Side-chain substitutions in a minibinder against a glutathione S-transferase family protein

A tryptophan, set in a helix among nonpolar and charged neighbours, was the most distinctive residue of this binding site. It belonged to the target, a glutathione S-transferase family protein from Pseudomonadota. Every structure and binding outcome described here was computed, and none came from an experiment.

Target sequence: MIDVYTWPTPNGHKVHIMLHETELEHNIHPINIQAGDQFGPEFLKISPNNKMPAIVDQDGPDGKSISVFESAAILLYLAEKTHRFMPQDARARVDVWQWLMFQMGTVGPMLGQAHHFNAYAPERVEREKIQYGIDRYVNESNRVYGVIDRRLQEAEWIAAGEYTIADMAIMPWLRNPDKQGVDISRYPNVERWRDHIWQRPQVLAALETLADQSRQSAAHSDKAWEILDGKTQSSQGGASD

Starting binder, 72 residues: GLTRLEKDQRLLATLRERLEKVRARLAESARRKANGEGDDEDTAFFDKYERRLERNTTKAIKELAEKIARMQ

This is the structural model for those sequences.
Amino acid sequence: MIDVYTWPTPNGHKVHIMLHETELEHNIHPINIQAGDQFGPEFLKISPNNKMPAIVDQDGPDGKSISVFESAAILLYLAEKTHRFMPQDARARVDVWQWLMFQMGTVGPMLGQAHHFNAYAPERVEREKIQYGIDRYVNESNRVYGVIDRRLQEAEWIAAGEYTIADMAIMPWLRNPDKQGVDISRYPNVERWRDHIWQRPQVLAALETLADQSRQSAAHSDKAWEILDGKTQSSQGGASD
Amino acid sequence: GLTRLEKDQRLLATLRERLEKVRARLAESARRKANGEGDDEDTAFFDKYERRLERNTTKAIKELAEKIARMQ
């Protein structure tokens, strides 16, 4: 049994997709990031960076429980556990690794900032005070979509010629291009690939994870804004998505 | 553990339940628009997302139901 501490964000959905695609039995434990649940002391024992997703696998290595934080580490862990969605060929594995790290180091951080500055912050801060940030991260988001689009011009899947954890890590981050200041029509290979994945039965089931709770929280409270803006981030953690 | 048939039947039930929820959210959005409430960017964003879910889930249910029928 796998306990999943999560919220319906692009990072959460990486893990939800993998769990559904592998058909692993799991229990969902909501970590409502708009309510500050990520700062709870019991959650910090599982995720020292105070960010979801995190898992506890009750049937880990040697039959002992293991906790894993970081979405890509969770994907790698689940791929090793199931022997699925990671190729066995050494060269193909390197291809998966490099695109997975691209997601973790570039796609997530940059598109997360673009969403914050382009879509979220203007509701609370005068645009003239944040326009540099908007321009910087929107420009970077379009560069990132371009990198992925060029890759997908030459390949059906992100890495290794097959559907892997690299696709599961990247696709959830590319579902909301308008919020990131990106016109998806400029990136037809991304759109084709993303929409292809978005039709998979297991992906559709996974993307409903906590959907009702997320929709009820769609209008952020003043507390959620303070958490996301980082005014309470000092020793309690950073801006999350 | 569960057989392939049992897993596919569970997934079909899950998708049917989720389609009902998607349709309920779309119906509520339509009711709010008719009452002059929630014709904004956030509502338009969610409606676009929900319409995609409705379309894709309807197709997935049909294909999975046909797969299950061939297994029986």

The binder met the target with two helices. Helix 1 ran from the target's Glu23 past Pro201 to Glu208 and Asp212, while helix 2 crossed the tryptophan, Trp198. Each mutant was made from the running best and compared with it, and only improvements were carried forward.

The first mutant was R52K, in helix 2. Binder Arg52 formed a salt bridge with the target's Asp195 and lay against Trp198, near the like charge of Arg194. In a word, the prediction for R52K was neutral, so the starting design stayed. Lysine kept the same contacts, probably because it too offered a long chain ending in a positive charge.

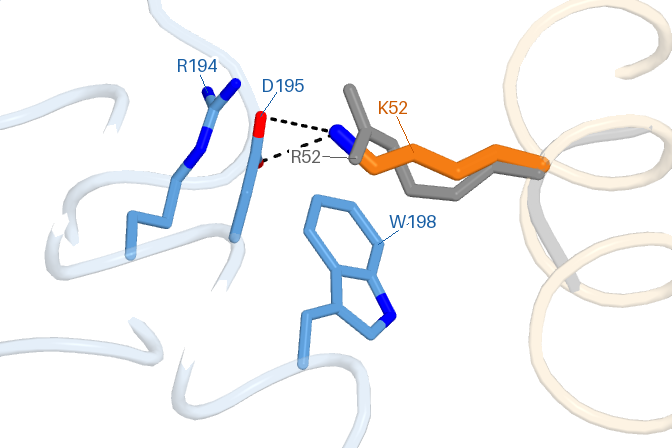
R52K is shown with the old side chain in gray, the new one in orange, and target residues Arg194, Asp195 and Trp198 in blue. These views use one predicted model apiece and draw its polar contacts as dashes; the text goes by what most predictions agree on, which may be fewer bonds.

D40P replaced a helix 2 aspartate that had no lasting contact with the target. The computed guess was that D40P strengthened binding, and this mutant became the running best. Proline made no lasting contact either, so the interface did not explain the gain. Its rigid ring may have steadied the binder's own backbone.

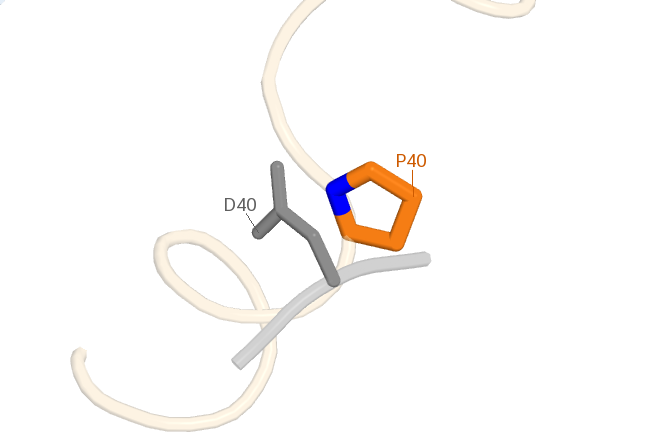
D40P is shown with no target residue near enough to draw.

Y49L exchanged a helix 2 tyrosine, which rested on target Trp198, for leucine. The predicted hold on the target was neither tighter nor looser, and tyrosine stayed. Leucine also lay against Trp198, suggesting that this contact did not require an aromatic ring.

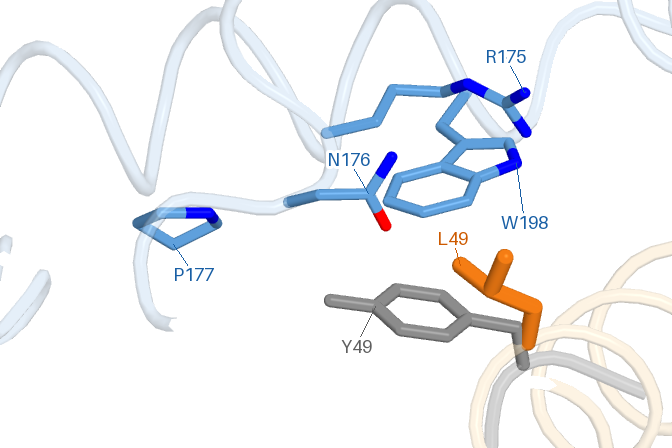
Y49L is shown beside target Arg175, Asn176, Pro177 and Trp198.

R52F put phenylalanine in place of the arginine that paired with target Asp195 and leaned on Trp198. Summed up briefly, the prediction was far worse. The ring touched both residues but could not form a salt bridge, and it probably left the acidic group of Asp195 against a nonpolar surface.

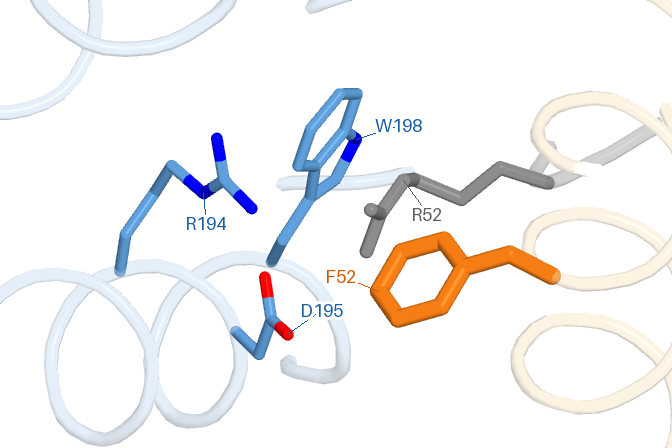
R52F is shown beside target Arg194, Asp195 and Trp198.

R52M gave the same position, facing Asp195 and Trp198, a flexible, uncharged chain. The expectation from the modelling was that R52M weakened binding. Methionine kept only the Trp198 contact. Taken with lysine and phenylalanine, this suggested that a positive charge here was worth more than any repulsion from target Arg194 cost.

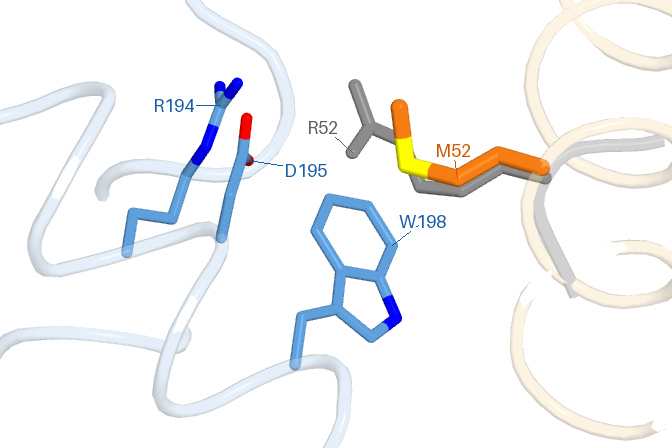
R52M is shown beside target Arg194, Asp195 and Trp198.

R25K altered helix 1, where Arg25 formed salt bridges with target Glu208 and Asp212, close to Arg215. The modelled effect was a looser hold. Lysine kept Asp212 and lay against Arg215 but lost Glu208, while binder Arg18 gained a hydrogen bond to the backbone of target Leu204. Arginine's broad charged tip seemed better able to span the acidic pair.

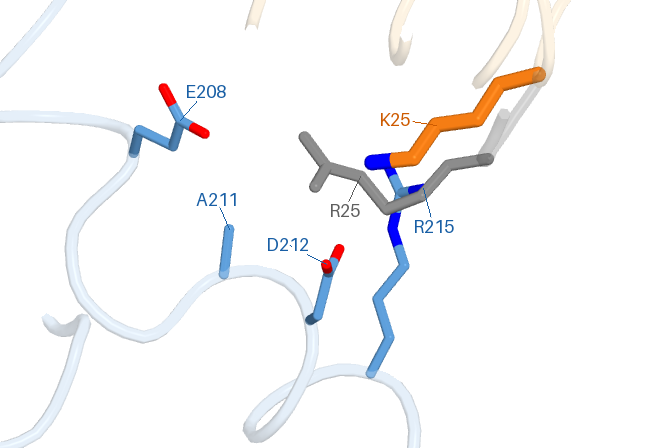
R25K is shown beside target Glu208, Ala211, Asp212 and Arg215.

F45Q + E50W + A60V changed helix 2, where Phe45 lay on target Asn176 and Lys179, Glu50 paired with Arg215 near Glu208, and Ala60 touched Pro201. In short, this mutant was predicted to be much worse. Gln45 only grazed Asp178 and Lys179, Trp50 hardly reached Glu208, and Val60 met Gln199, Pro201 and Leu204. Binder Lys7 also left target Glu23, and binder Asn56 lost its hydrogen bond to the Trp198 backbone. Lost packing and polar contacts probably added up, but no substitution could be blamed alone.

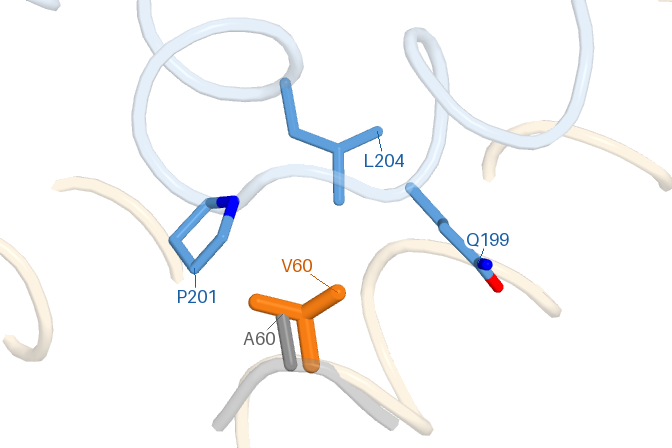
A60V, from the combined mutant, is shown beside target Gln199, Pro201 and Leu204.

L53F enlarged a helix 2 leucine that just brushed target Trp198, Leu204 and Glu208. The computed guess was that L53F left binding about unchanged, so leucine stayed. Phenylalanine settled against Trp198, Leu204 and Leu207, and the contacts did not reveal why this fuller packing earned nothing.

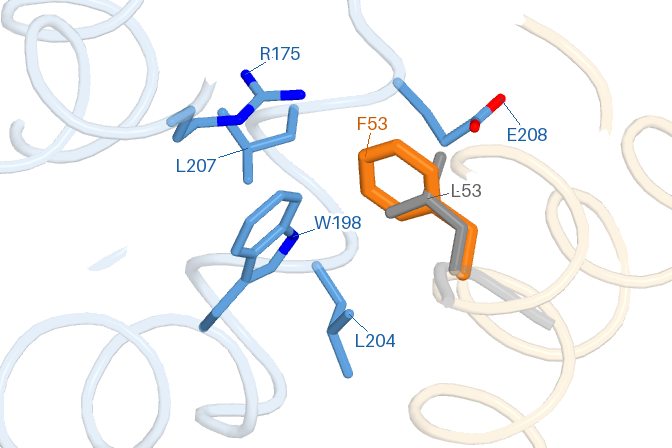
L53F is shown beside target Arg175, Trp198, Leu204, Leu207 and Glu208.

A60V was then made alone, at the alanine touching target Pro201. The predicted hold was no tighter and no looser, and alanine stayed. Valine added a contact with Leu204 and appeared to be tolerated. The earlier combined loss therefore probably came from F45Q, E50W or an interaction among the substitutions.

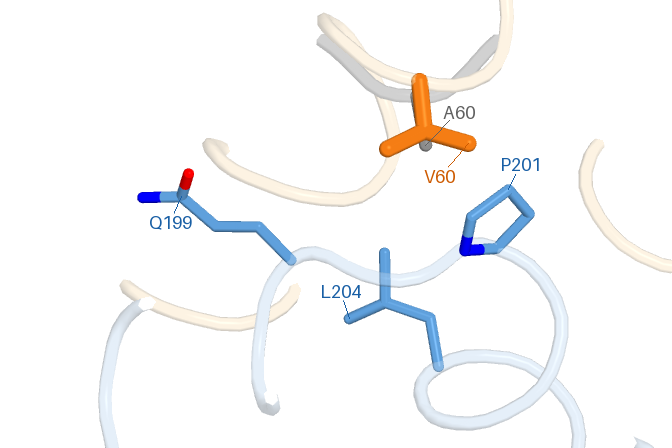
A60V alone is shown beside target Gln199, Pro201 and Leu204.

R4H replaced the arginine early in helix 1 that formed a salt bridge with target Glu23. Put briefly, the prediction was far worse. Histidine, shorter and mostly uncharged, kept no stable contact with the target. The likely cost was that Glu23 lost its charged partner with nothing to replace it.

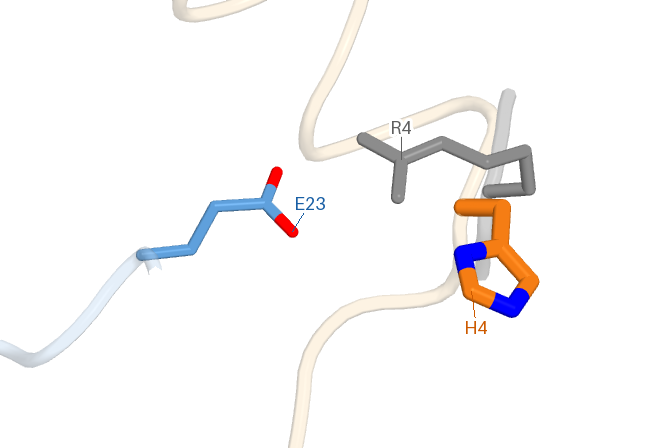
R4H is shown beside target Glu23.

K7G + Y49W + A60I involved both helices, where Lys7 rested on target Glu23, Tyr49 on Trp198 and Ala60 on Pro201. The expectation was that this combination greatly weakened binding. The mutant could not be placed reliably on the target, so its contacts were unknown. Glycine may have loosened helix 1, or the larger side chains may have crowded the interface.

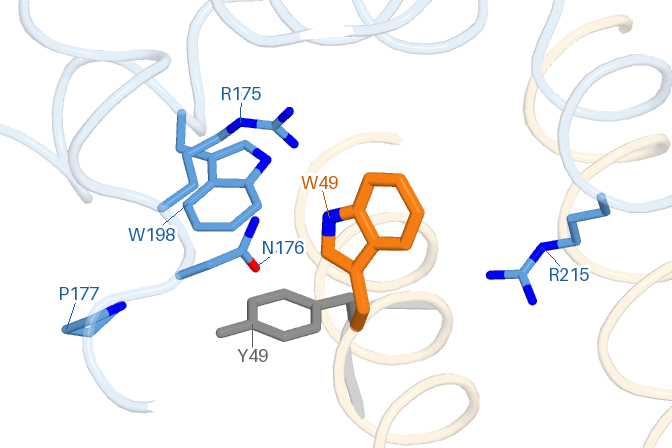
Y49W is shown near target Arg175, Asn176, Trp198 and Arg215, with the mutant laid onto the earlier design's pose.

N56H changed the helix 2 asparagine that hydrogen-bonded to the backbone of target Trp198 and touched Leu204. The modelled hold was about the same, and asparagine stayed. Histidine traded that bond for packing against Asp195, Trp198 and Gln199 while keeping Leu204, and binder Lys59 gained a hydrogen bond to Gln199. In helix 1, however, Lys7, Arg10 and Leu15 parted from target Glu23, Glu25 and Ala205, respectively. Gains and losses plausibly cancelled.

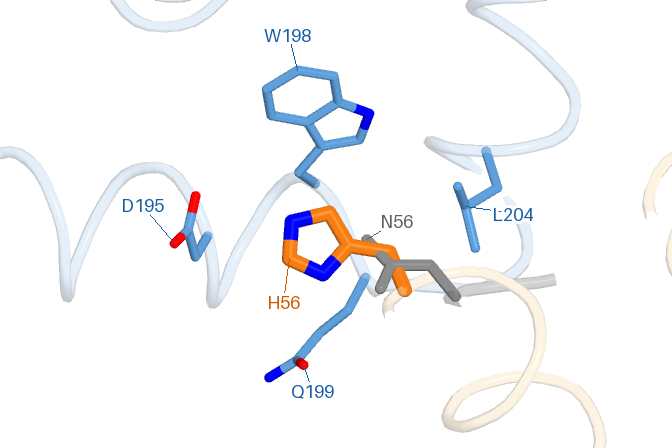
N56H is shown beside target Asp195, Trp198, Gln199 and Leu204.

R4Q + R18V + L53R came next. Binder Arg4 paired with target Glu23, Arg18 hydrogen-bonded to the Ala205 backbone and lay along Ala205 and Glu208, and Leu53 skimmed Trp198, Leu204 and Glu208. In a word, the prediction was better, and this mutant became the running best. Val18 rested on Glu208, and Arg53 formed a salt bridge with it, although binder Glu50 lost its bridge to Arg215. Gln4 made no lasting contact, but binder Lys7 took over the salt bridge to Glu23, which may explain why losing Arg4 was tolerated here and not in R4H. No single substitution could be credited.

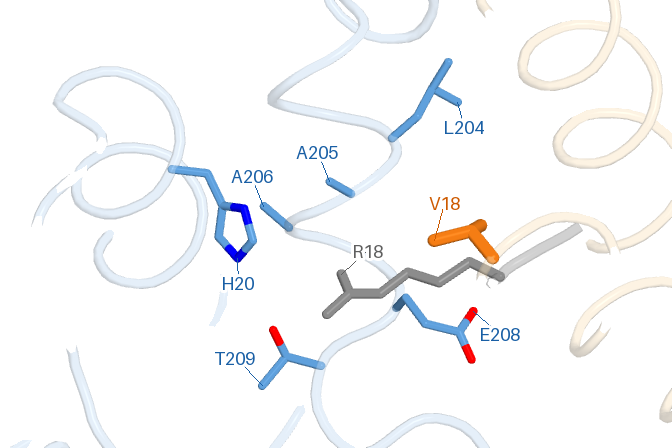
R18V is shown beside target residues including Leu204, Ala205 and Glu208.

R53M replaced the new arginine, which paired with target Glu208. The computed guess was that R53M strengthened binding, making it the running best. Methionine nestled against Trp198, Leu204 and Leu207, and binder Glu50 regained its salt bridge with Arg215. This nonpolar patch probably suited an uncharged chain. Since phenylalanine had reached the same residues without benefit in an earlier background, flexibility may also have mattered.

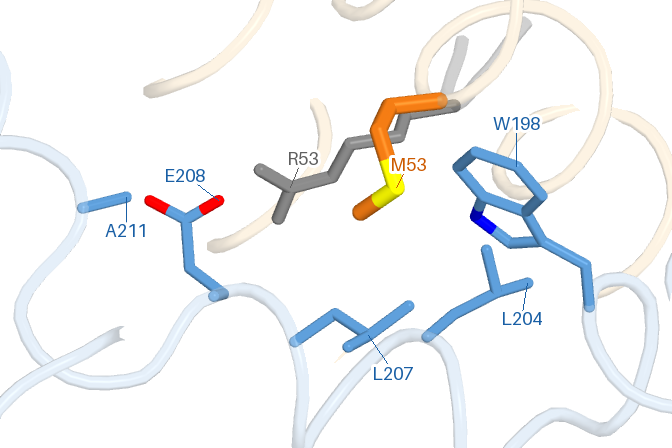
R53M is shown beside target Trp198, Leu204, Leu207, Glu208 and Ala211.

F45E + E50R + R52Y altered the charges of helix 2, where Phe45 lay on target Asn176 and Lys179, Glu50 paired with Arg215, and Arg52 engaged Asp195 and Trp198. The predicted effect was a looser hold. Glu45 scarcely reached Asp178, and Arg50 faced the like charge of Arg215. Tyr52 hydrogen-bonded to Asp195 and still touched Trp198, but lacked the salt bridge. Among other losses, binder Lys7 no longer bridged to Glu23. Poorer charge pairing and packing probably shared the blame.

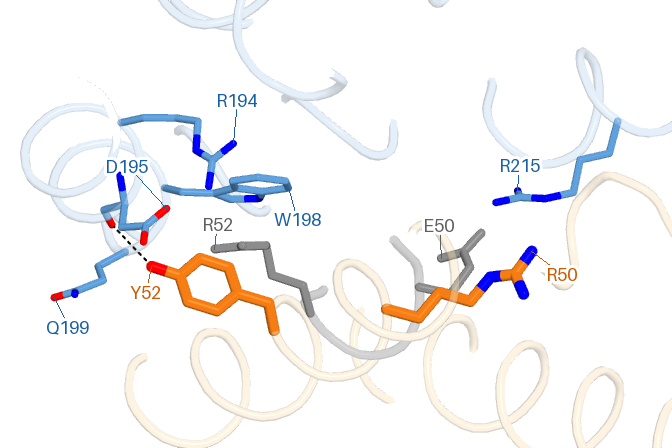
R52Y and E50R are shown beside target Arg194, Asp195, Trp198, Gln199 and Arg215.

K48H + E50D + M53L also lay in helix 2. Lys48 grazed target Asp178, Glu50 paired with Arg215, and Met53 covered Trp198, Leu204 and Leu207. The one-word prediction was worse. His48 had no stable contact, Asp50 kept the salt bridge, and Leu53 touched Leu204 and Glu208. Withdrawal from Trp198 and Leu207 was a plausible cause, though M53L was not tested alone.

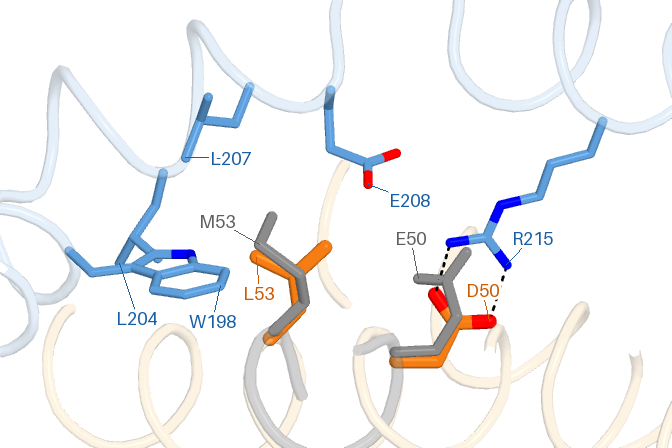
M53L and E50D are shown beside target Trp198, Leu204, Leu207, Glu208 and Arg215.

L11V + L15F + R25K changed helix 1, where Leu11 touched target Pro201 and Gln202, Leu15 touched Pro201, and Arg25 bridged Glu208 and Asp212. The expectation was that these substitutions weakened binding severely. No dependable bound arrangement emerged from which to read contacts. R25K had already been unfavorable alone, and reshaping the side chains around Pro201 may have added to the loss.

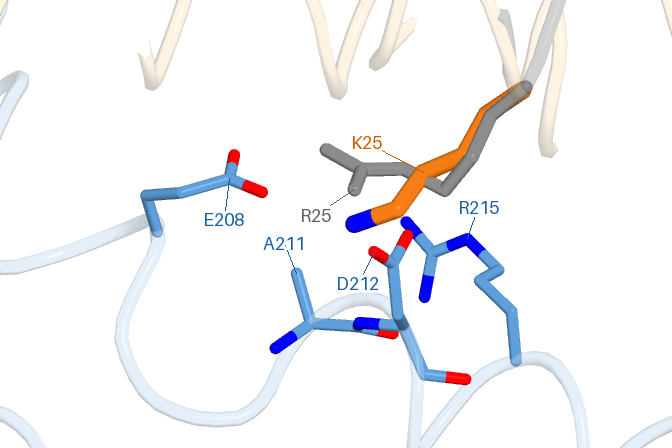
R25K is shown near target Glu208, Ala211, Asp212 and Arg215, with the mutant laid onto the earlier design's pose.

The best design overall differed from the start by R4Q + R18V + D40P + L53M. It was predicted to bind far better than the starting binder, and its interface was modelled with confidence.

Final binder: GLTQLEKDQRLLATLREVLEKVRARLAESARRKANGEGDPEDTAFFDKYERRMERNTTKAIKELAEKIARMQ

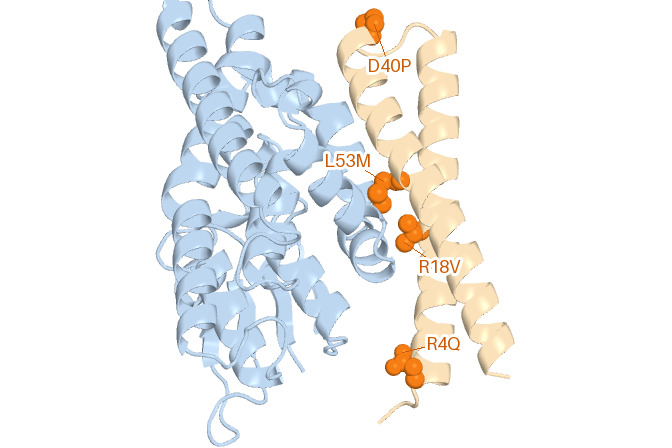
The whole final complex is shown with the target in pale blue, the binder in pale orange, and side chains that differ from the start as orange spheres.

The predictions favored a binder with a nonpolar centre and matched charges around it. At the centre, flexible Met53 covered the target's Trp198, Leu204 and Leu207, and either tyrosine or leucine at binder position 49 lay on Trp198. Binder Leu11 and Leu15 met Pro201, Val18 met Glu208, and Phe45 met Asn176 and Lys179, although none of these was tested alone. Binder positions 56 and 60 tolerated histidine and valine, respectively, and proline at 40 helped without steadily touching the target.

Around that centre, the predictions favored arginine or lysine at binder position 52 for target Asp195, arginine at 25 for Glu208 and Asp212, and a positive partner for Glu23 from position 4 or 7. Less certainly, they favored an acidic residue at 50 opposite Arg215. The changes to avoid were removing the charge at 52, shortening Arg25 to lysine, leaving Glu23 unpaired and, on the evidence of combined mutants only, making position 45 polar or reshaping the leucines over Pro201.